Side-chain changes in a minibinder against a HEPN domain-containing protein

Target, a HEPN domain-containing protein: MIKIEIAEHINQYEYNEKVIEWCQSSEFPYYDWVIIITFYSALHKIDCCLHQIGLTDRDITSFRNEAKYGHQARNYEVMLNFKEIKQDYITLYTECRKLRYDQYKLNDISKEDLESFINIWYNKIKPFSLSKRSNSSKEIKRRRYKRKI

Starting binder: MDVSDEQRRRGSRFYLAFFAAVRADGTEPDKDDQETMAAYAQRVLDDYGFEGYRVRPVPGDPDLLEVRDEDGMTYPLPLLIVLQMVNIAASERQ

Here is the predicted structure of the unmutated complex.
């Protein structure tokens, strides 16, 4: 299950990267949409990392925070497990939420706003990886896994 | 791509409104070829109150559609963006 979920997130991440690349190379001027796609690219990257430490999609989206689900549950797991990038991820989430959920209908997003979003926050998350750790997948799961305690 | 401030604002409104329509529709295109995707996008526009909006394949670019709004202003609609909208909507239903 986790291996299947990782592959799906990798595919979505790669797909979002193609869209971002196309938007940049074509100078696509609808920056609101580029911000939304960029956030979802970061989300899929983060979910890959959360799966690598042993969390399922259910663990990520619904379980460990009372009454939290969806993005709120994921945000909690990022803040708990990925302290290096937590602030960057939460900023991406917050700016995307402003665009999607009517709080800031029809924002006038400038090219500079988009460039800041990518260069300051997204580009820190994009290279984030657990691959340089010497820990095995088994060791990571044991550290995270609290059953039998 | 240089566009006027007005076109940029109208296009941003379009992409967000179209995404909301894709989410509310809840269906997926049968295939991801240009003609199928154009028909999918047109049906979503028709079903969700985009009066006078037309979608067409862009000649010579199999990965790109064009949307024309009721005032004749046009917006690019890459197949990749439509599929991404569909994928996001599907993941949110989980």
């Amino acid at each position: 299950m986790i291996k299947i979920e990782i592959a799906e997130h990798i595919n979505q991440y790669e797909y979002n990267e193609k869209v971002i690349e196309w938007c940049q190379s074509s100078e696509f001027p609808y920056y609101d949409w580029v911000i939304i796609i960029t956030f979802y690219s970061a989300l899929h990257k983060i979910d890959c990392c959360l799966h690598q430490i042993g969390l399922t999609d259910r663990d990520i989206t619904s379980f460990r925070n009372e009454a939290k689900y969806g993005h709120q549950a994921r945000n909690y797991e990022v803040m708990l497990n990925f302290k290096e990038i937590k602030q960057d991820y939460i900023t991406l989430y917050t700016e995307c939420r402003k665009l999607r959920y009517d709080q800031y209908k029809l924002n006038d997003i400038s090219k500079e706003d988009l460039e800041s979003f990518i260069n300051i926050w997204y580009n820190k998350i994009k290279p984030f990886s657990l691959s340089k750790r010497s820990n095995s997948s088994k060791e990571i799961k044991r550290r995270r896994y609290k059953r039998k305690i | 791509m240089d566009v006027s401030d007005e076109q940029r604002r109208r296009g941003s409104r379009f992409y967000l409104a179209f995404f909301a329509a894709v989410r509310a529709d809840g269906t997926e295109p049968d295939k991801d070829d240009q003609e199928t995707m154009a028909a999918y996008a047109q049906r979503v526009l028709d079903d969700y109150g985009f009066e006078g909006y037309r979608v067409r394949p862009v000649p010579g670019d199999p990965d790109l559609l064009e949307v024309r709004d009721e005032d004749g202003m046009t917006y690019p609609l890459p197949l990749l963006i439509v599929l991404q909208m569909v994928n996001i909507a599907a993941s949110e239903r989980q």

All structures and binding changes described here are computational predictions, not experimental observations.

Round 1. L16→K + L80→F, made in the starting binder, was predicted to bind much more weakly. In helix 1, L16 had rested against target I36, whereas lysine only grazed target L99 and D102. F80, in helix 3, added target W22 to the leucine's contacts, but the binder shifted and lost contacts with target Y30, Y31 and D32. Neither change could be blamed alone. The starting binder remained the template, the best design so far.

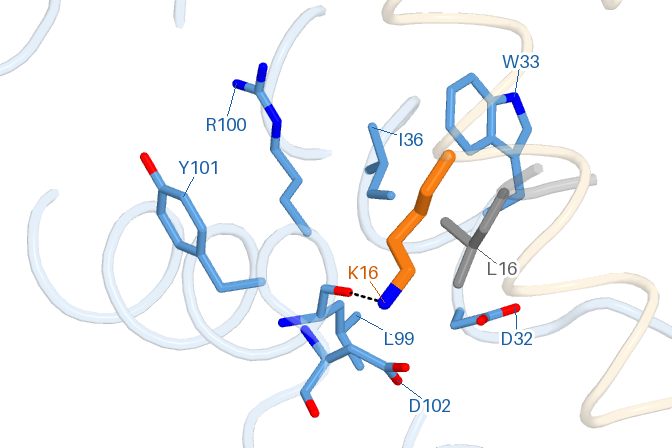
L16→K near target I36, L99 and D102, with the old side chain gray, the new one orange and target residues blue. In every panel, a dashed line is a polar contact in that particular model; some don't hold up in repeat predictions, and the text doesn't count them.

Round 2. S12→R + L16→Y + R23→E, all in helix 1, was predicted to improve binding. Serine had touched only target D32, while R12 formed salt bridges with D32 and D108 and hydrogen-bonded to the target backbone at L106 and N107. Y16 kept target I36, added W33 and L99, and hydrogen-bonded to D32. E23 replaced a like-charge encounter with target R100 by a salt bridge. Better charge matching and broader packing probably contributed, and all three changes entered the template.

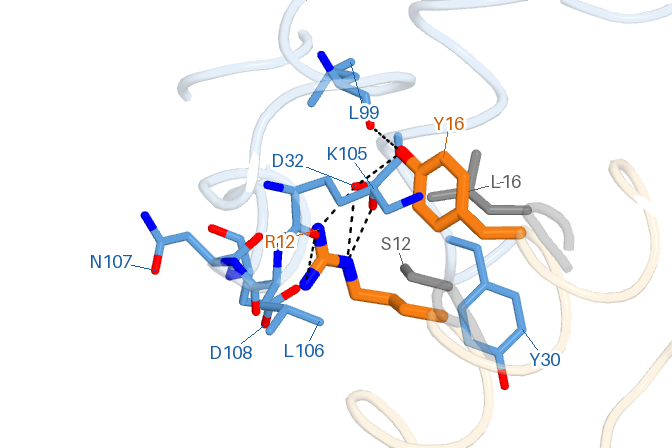
L16→Y and S12→R with target D32, L99, L106, N107 and D108.

Round 3. With L83→R + Q84→F, the binder was predicted to bind more tightly. R83 lay against target Y15, which leucine had scarcely reached. Its helix 3 neighbor, F84, gave up glutamine's hydrogen bond to target N16 but packed against N16, W33, I36, I37 and Y40. A large ring plausibly suited this mostly hydrophobic patch better than an amide. Both changes were carried forward.

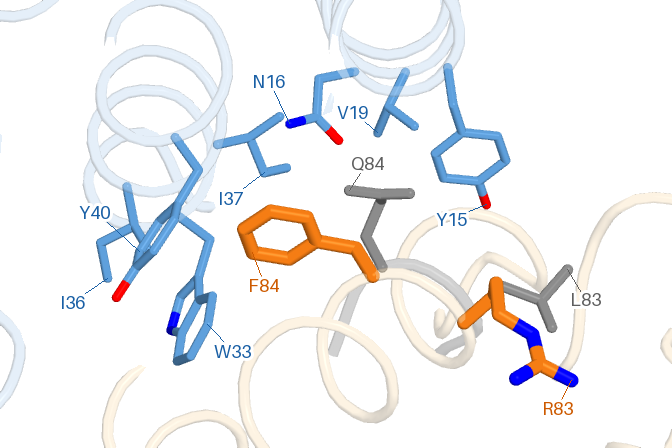
Q84→F and L83→R with target Y15, N16, W33, I37 and Y40.

Round 4. Y15→L + I81→L + S91→F was predicted to bind better. The binder's L15 retained target Y30 and W33 but lost F28, while L81 kept target F28 and exchanged I37 for W33. Late in helix 3, where serine had made no lasting contact, F91 reached target I4, L43 and H44. This added surface was a likely source of the gain, though it was not tested alone. The template took all three changes.

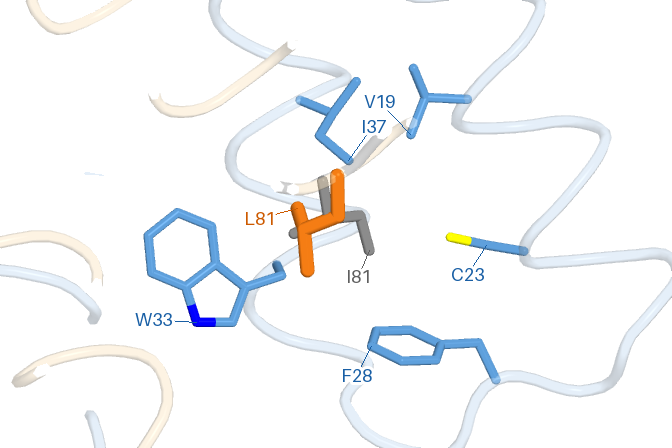
I81→L with target F28, W33 and I37.

Round 5. V3→L + R8→E + Y16→K left predicted binding about the same. L3, in the opening loop, added target Y30 to its contact with P29, and position 8 stayed marginal. K16 lost all of tyrosine's packing, keeping only a hydrogen bond to the backbone of target L99. The contacts did not explain why this cost so little, but the ring appeared dispensable here. The template was kept.

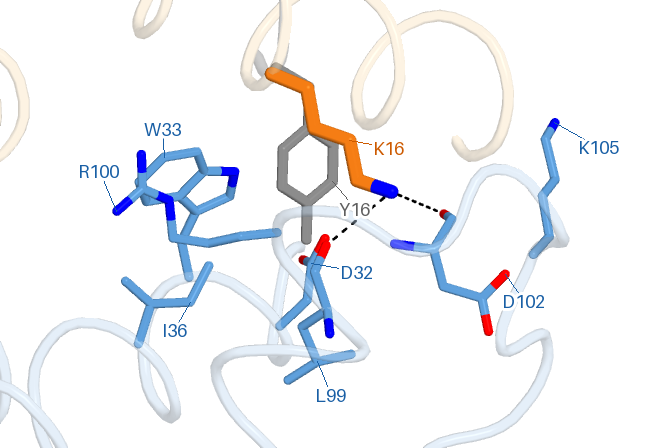
Y16→K with target D32, W33, I36 and L99.

Round 6. L81→Y + F84→L + I88→V was predicted to impair binding severely. Y81 left target F28 and extended to V19, C23 and Y30. L84 held only target W33 and I37, losing N16, I36 and Y40, while V88 still touched target Y40. Binder M1 also lost its backbone hydrogen bonds to target S26 and E27. Excess bulk at 81 or too little at 84 may have disturbed the fit, and the changes were dropped.

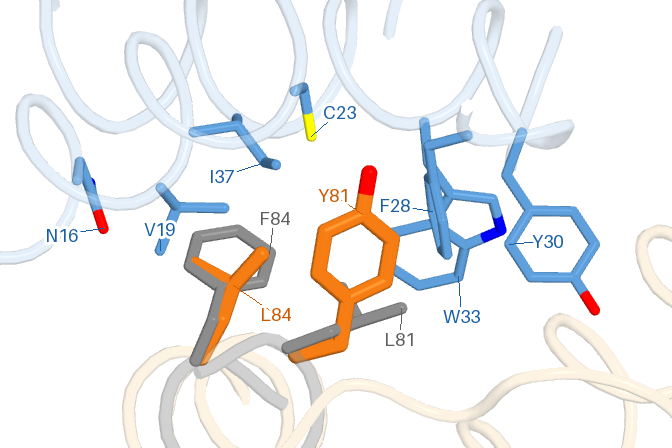
L81→Y and F84→L with target V19, F28, W33 and I37.

Round 7. Much weaker binding was predicted for R83→Q + M85→K + E92→D. Q83 still lay against target Y15. D92 kept glutamate's hydrogen bonds to target Y40 and H71 and gained a salt bridge with R100. K85, however, lost methionine's packing on target W33 and brought a positive charge near target R100, making it the likeliest cause. The template stayed as it was.

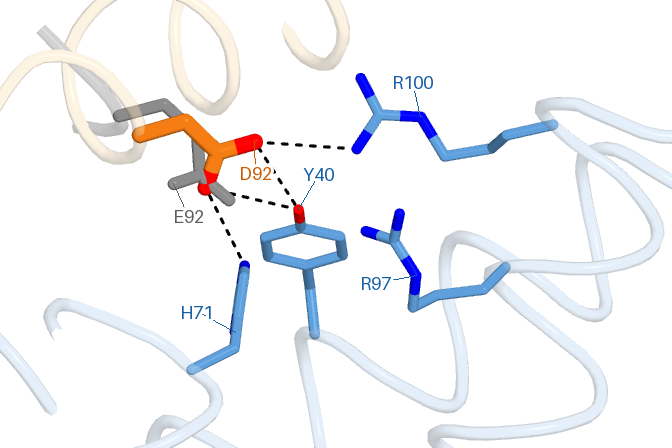
E92→D with target Y40, H71 and R100.

Round 8. R12→I + F91→K was predicted to bind far worse. I12 touched target Y30 and D32 but could not supply arginine's salt bridge or its hydrogen bonds to the target's K105–N107 backbone. K91 lost target I4 and paired with D47, but also came near the positive R74. The new salt bridge apparently could not offset the lost polar contacts and aromatic packing. Neither change was kept.

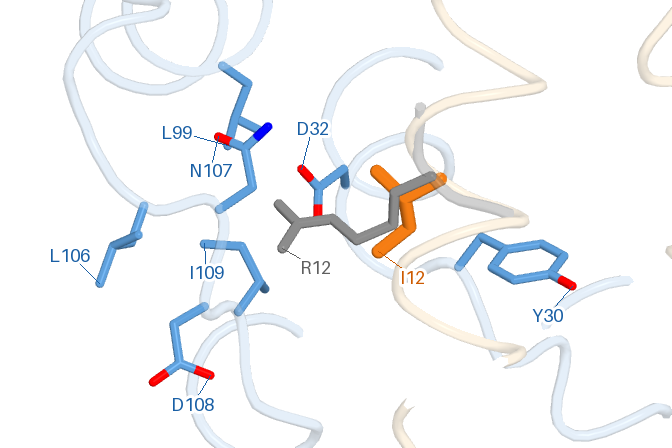
R12→I with target Y30, D32, L106 and N107.

Round 9. M1→L + L80→M made little difference to predicted binding. L1 preserved the packing on target W22, F28 and P29 and one of two backbone hydrogen bonds. M80 covered target Y15, V19 and W22 as leucine had. Similar hydrophobic side chains seemed interchangeable here, and the template was retained.

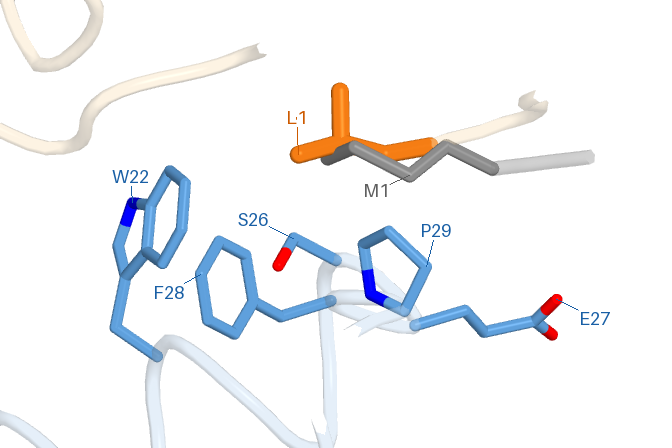
M1→L with target W22, S26, F28 and P29.

Round 10. V3→L + L80→P + I88→V was predicted to bind about as well as the template, which was kept. L3 again added target Y30, and V88 maintained the contact with Y40. P80 stopped packing on target Y15 but retained V19 and W22. Its place near the start of helix 3 may have made proline tolerable. The neutral result with V88 also pointed toward positions 81 and 84 as the trouble in round 6.

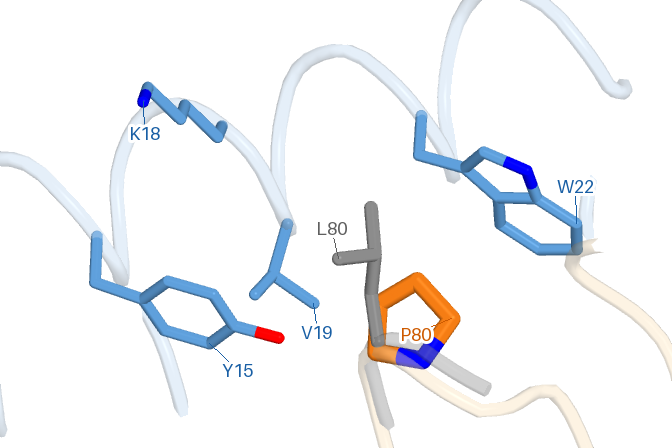
L80→P with target Y15, V19 and W22.

Round 11. P76→S + I88→F + F91→V was predicted to bind more weakly. In strand 3, serine gave up proline's packing on target F28, P29 and Y30. F88 spread from target Y40 to W33, I36 and R100, while V91 kept target L43 and gained Y40 but lost I4 and H44. The losses at 76 and 91 may have outweighed the extra contacts at 88, or the larger ring may have fitted poorly. None was adopted.

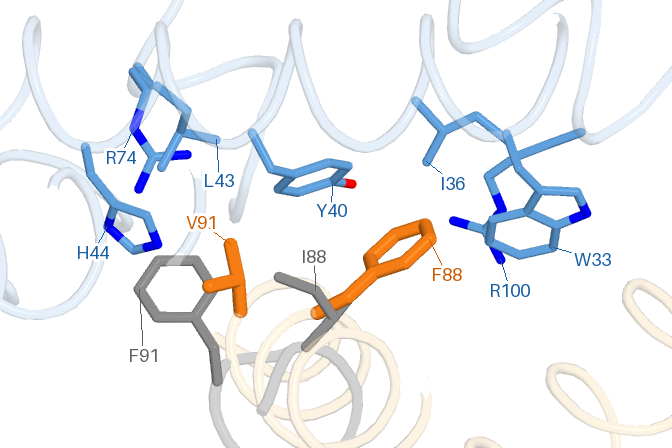
F91→V and I88→F with target W33, Y40, L43 and H44.

Round 12. For Y16→E + L81→F + E92→D, predicted binding was much worse. E16 traded all of tyrosine's contacts for a hydrogen bond to target Q103. F81 added target I37, and D92 exchanged target H71 for R100. Since lysine had been tolerated at 16 in round 5, losing that ring was an incomplete explanation. An acid near target D32, or a second try at an aromatic 81, may have mattered more. The template was unchanged.

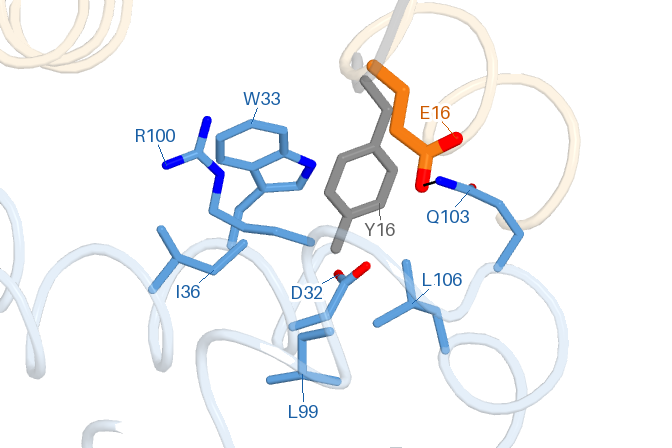
Y16→E with target D32, W33, L99 and Q103.

Round 13. R8→F + R12→Q + E92→D was predicted to bind about equally well. F8 packed on target P29 and Y30, where arginine had done little. Q12 lost the salt bridge and the bonds to the target backbone but, unlike isoleucine, hydrogen-bonded to target D32. A polar partner for D32 may have sufficed, or F8 may have compensated. D92 again paired with target R100 and seemed unlikely to explain rounds 7 and 12 alone. The template stood.

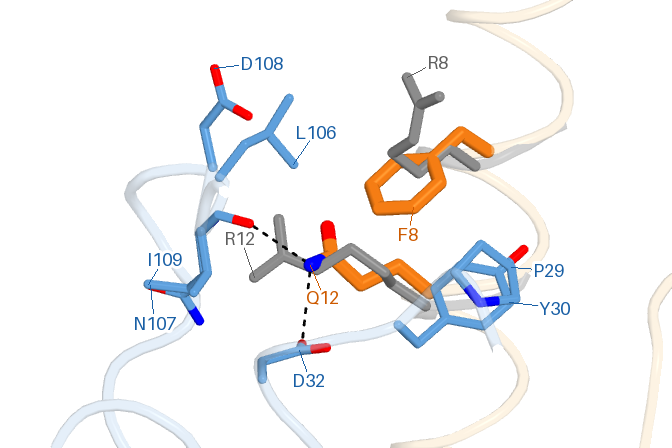
R12→Q and R8→F with target P29, Y30 and D32.

Round 14. F19→A + Q94→R had no clear effect on predicted binding. A19 still touched target W33 but no longer R100, and binder E23 lost its salt bridge to that arginine. At the binder's C-terminus, R94 rested on target I4, where glutamine had only brushed I2. Either the lost contacts mattered little or the new one balanced them. The changes were not carried forward.

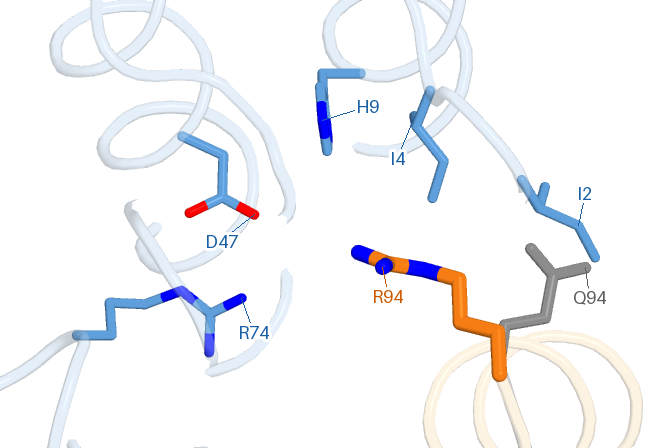
Q94→R with target I2 and I4.

Round 15. L15→V + P76→W + M85→S was predicted to impair binding greatly. The binder's V15 preserved leucine's contacts with target Y30 and W33. W76, despite its size, only skimmed target Y30, and S85 lost hold of target W33. Together with rounds 7 and 11, this suggested that proline's compact shape and methionine's nonpolar reach were hard to replace. The changes were discarded.

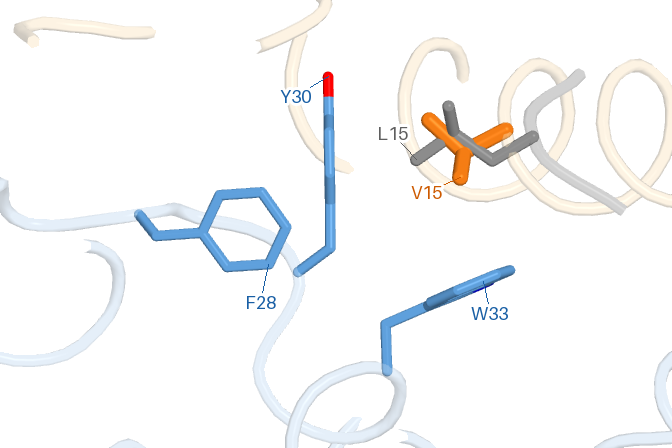
L15→V with target F28, Y30 and W33.

The best design was the one from round 4, predicted to bind much more tightly than the starting binder. It carried S12→R + Y15→L + L16→Y + R23→E + I81→L + L83→R + Q84→F + S91→F.

Final binder: MDVSDEQRRRGRRFLYAFFAAVEADGTEPDKDDQETMAAYAQRVLDDYGFEGYRVRPVPGDPDLLEVRDEDGMTYPLPLLLVRFMVNIAAFERQ

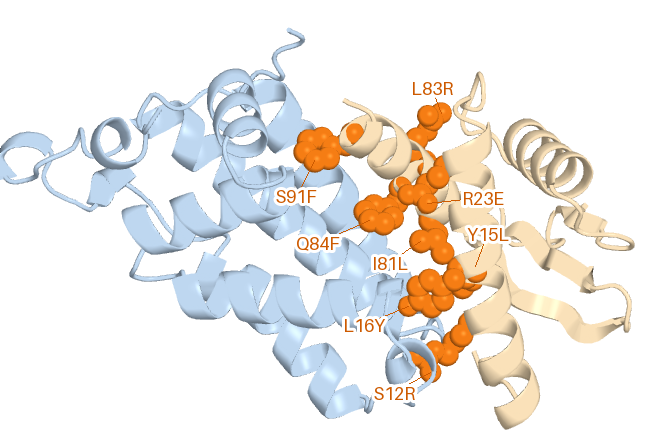
The final complex, with the target pale blue, the binder pale orange and side chains that differ from the start shown as orange spheres.

The predictions favor a hydrophobic center on the binder: phenylalanine at 84 against target W33, I36, I37 and Y40, leucine at 81 against target F28 and W33, and methionine at 85 against W33. On either side, they favor proline at 76 against the target's F28–Y30 loop and phenylalanine at 91 against target I4, L43 and H44. Along helix 1, they favor a hydrogen-bond donor at 12, such as arginine, facing target D32, with tyrosine at 16 and glutamate at 23 near target R100, though those two contacts could be lost with little predicted cost. Binder positions 1, 3, 8, 19 and 80 tolerated some variation.

The predictions argue against aromatic rings at binder position 81, polar side chains at 85, an acid at 16, a nonpolar residue at 12, a smaller residue at 84, and replacing P76 or F91. Because every round combined changes, these preferences are inferences about single positions.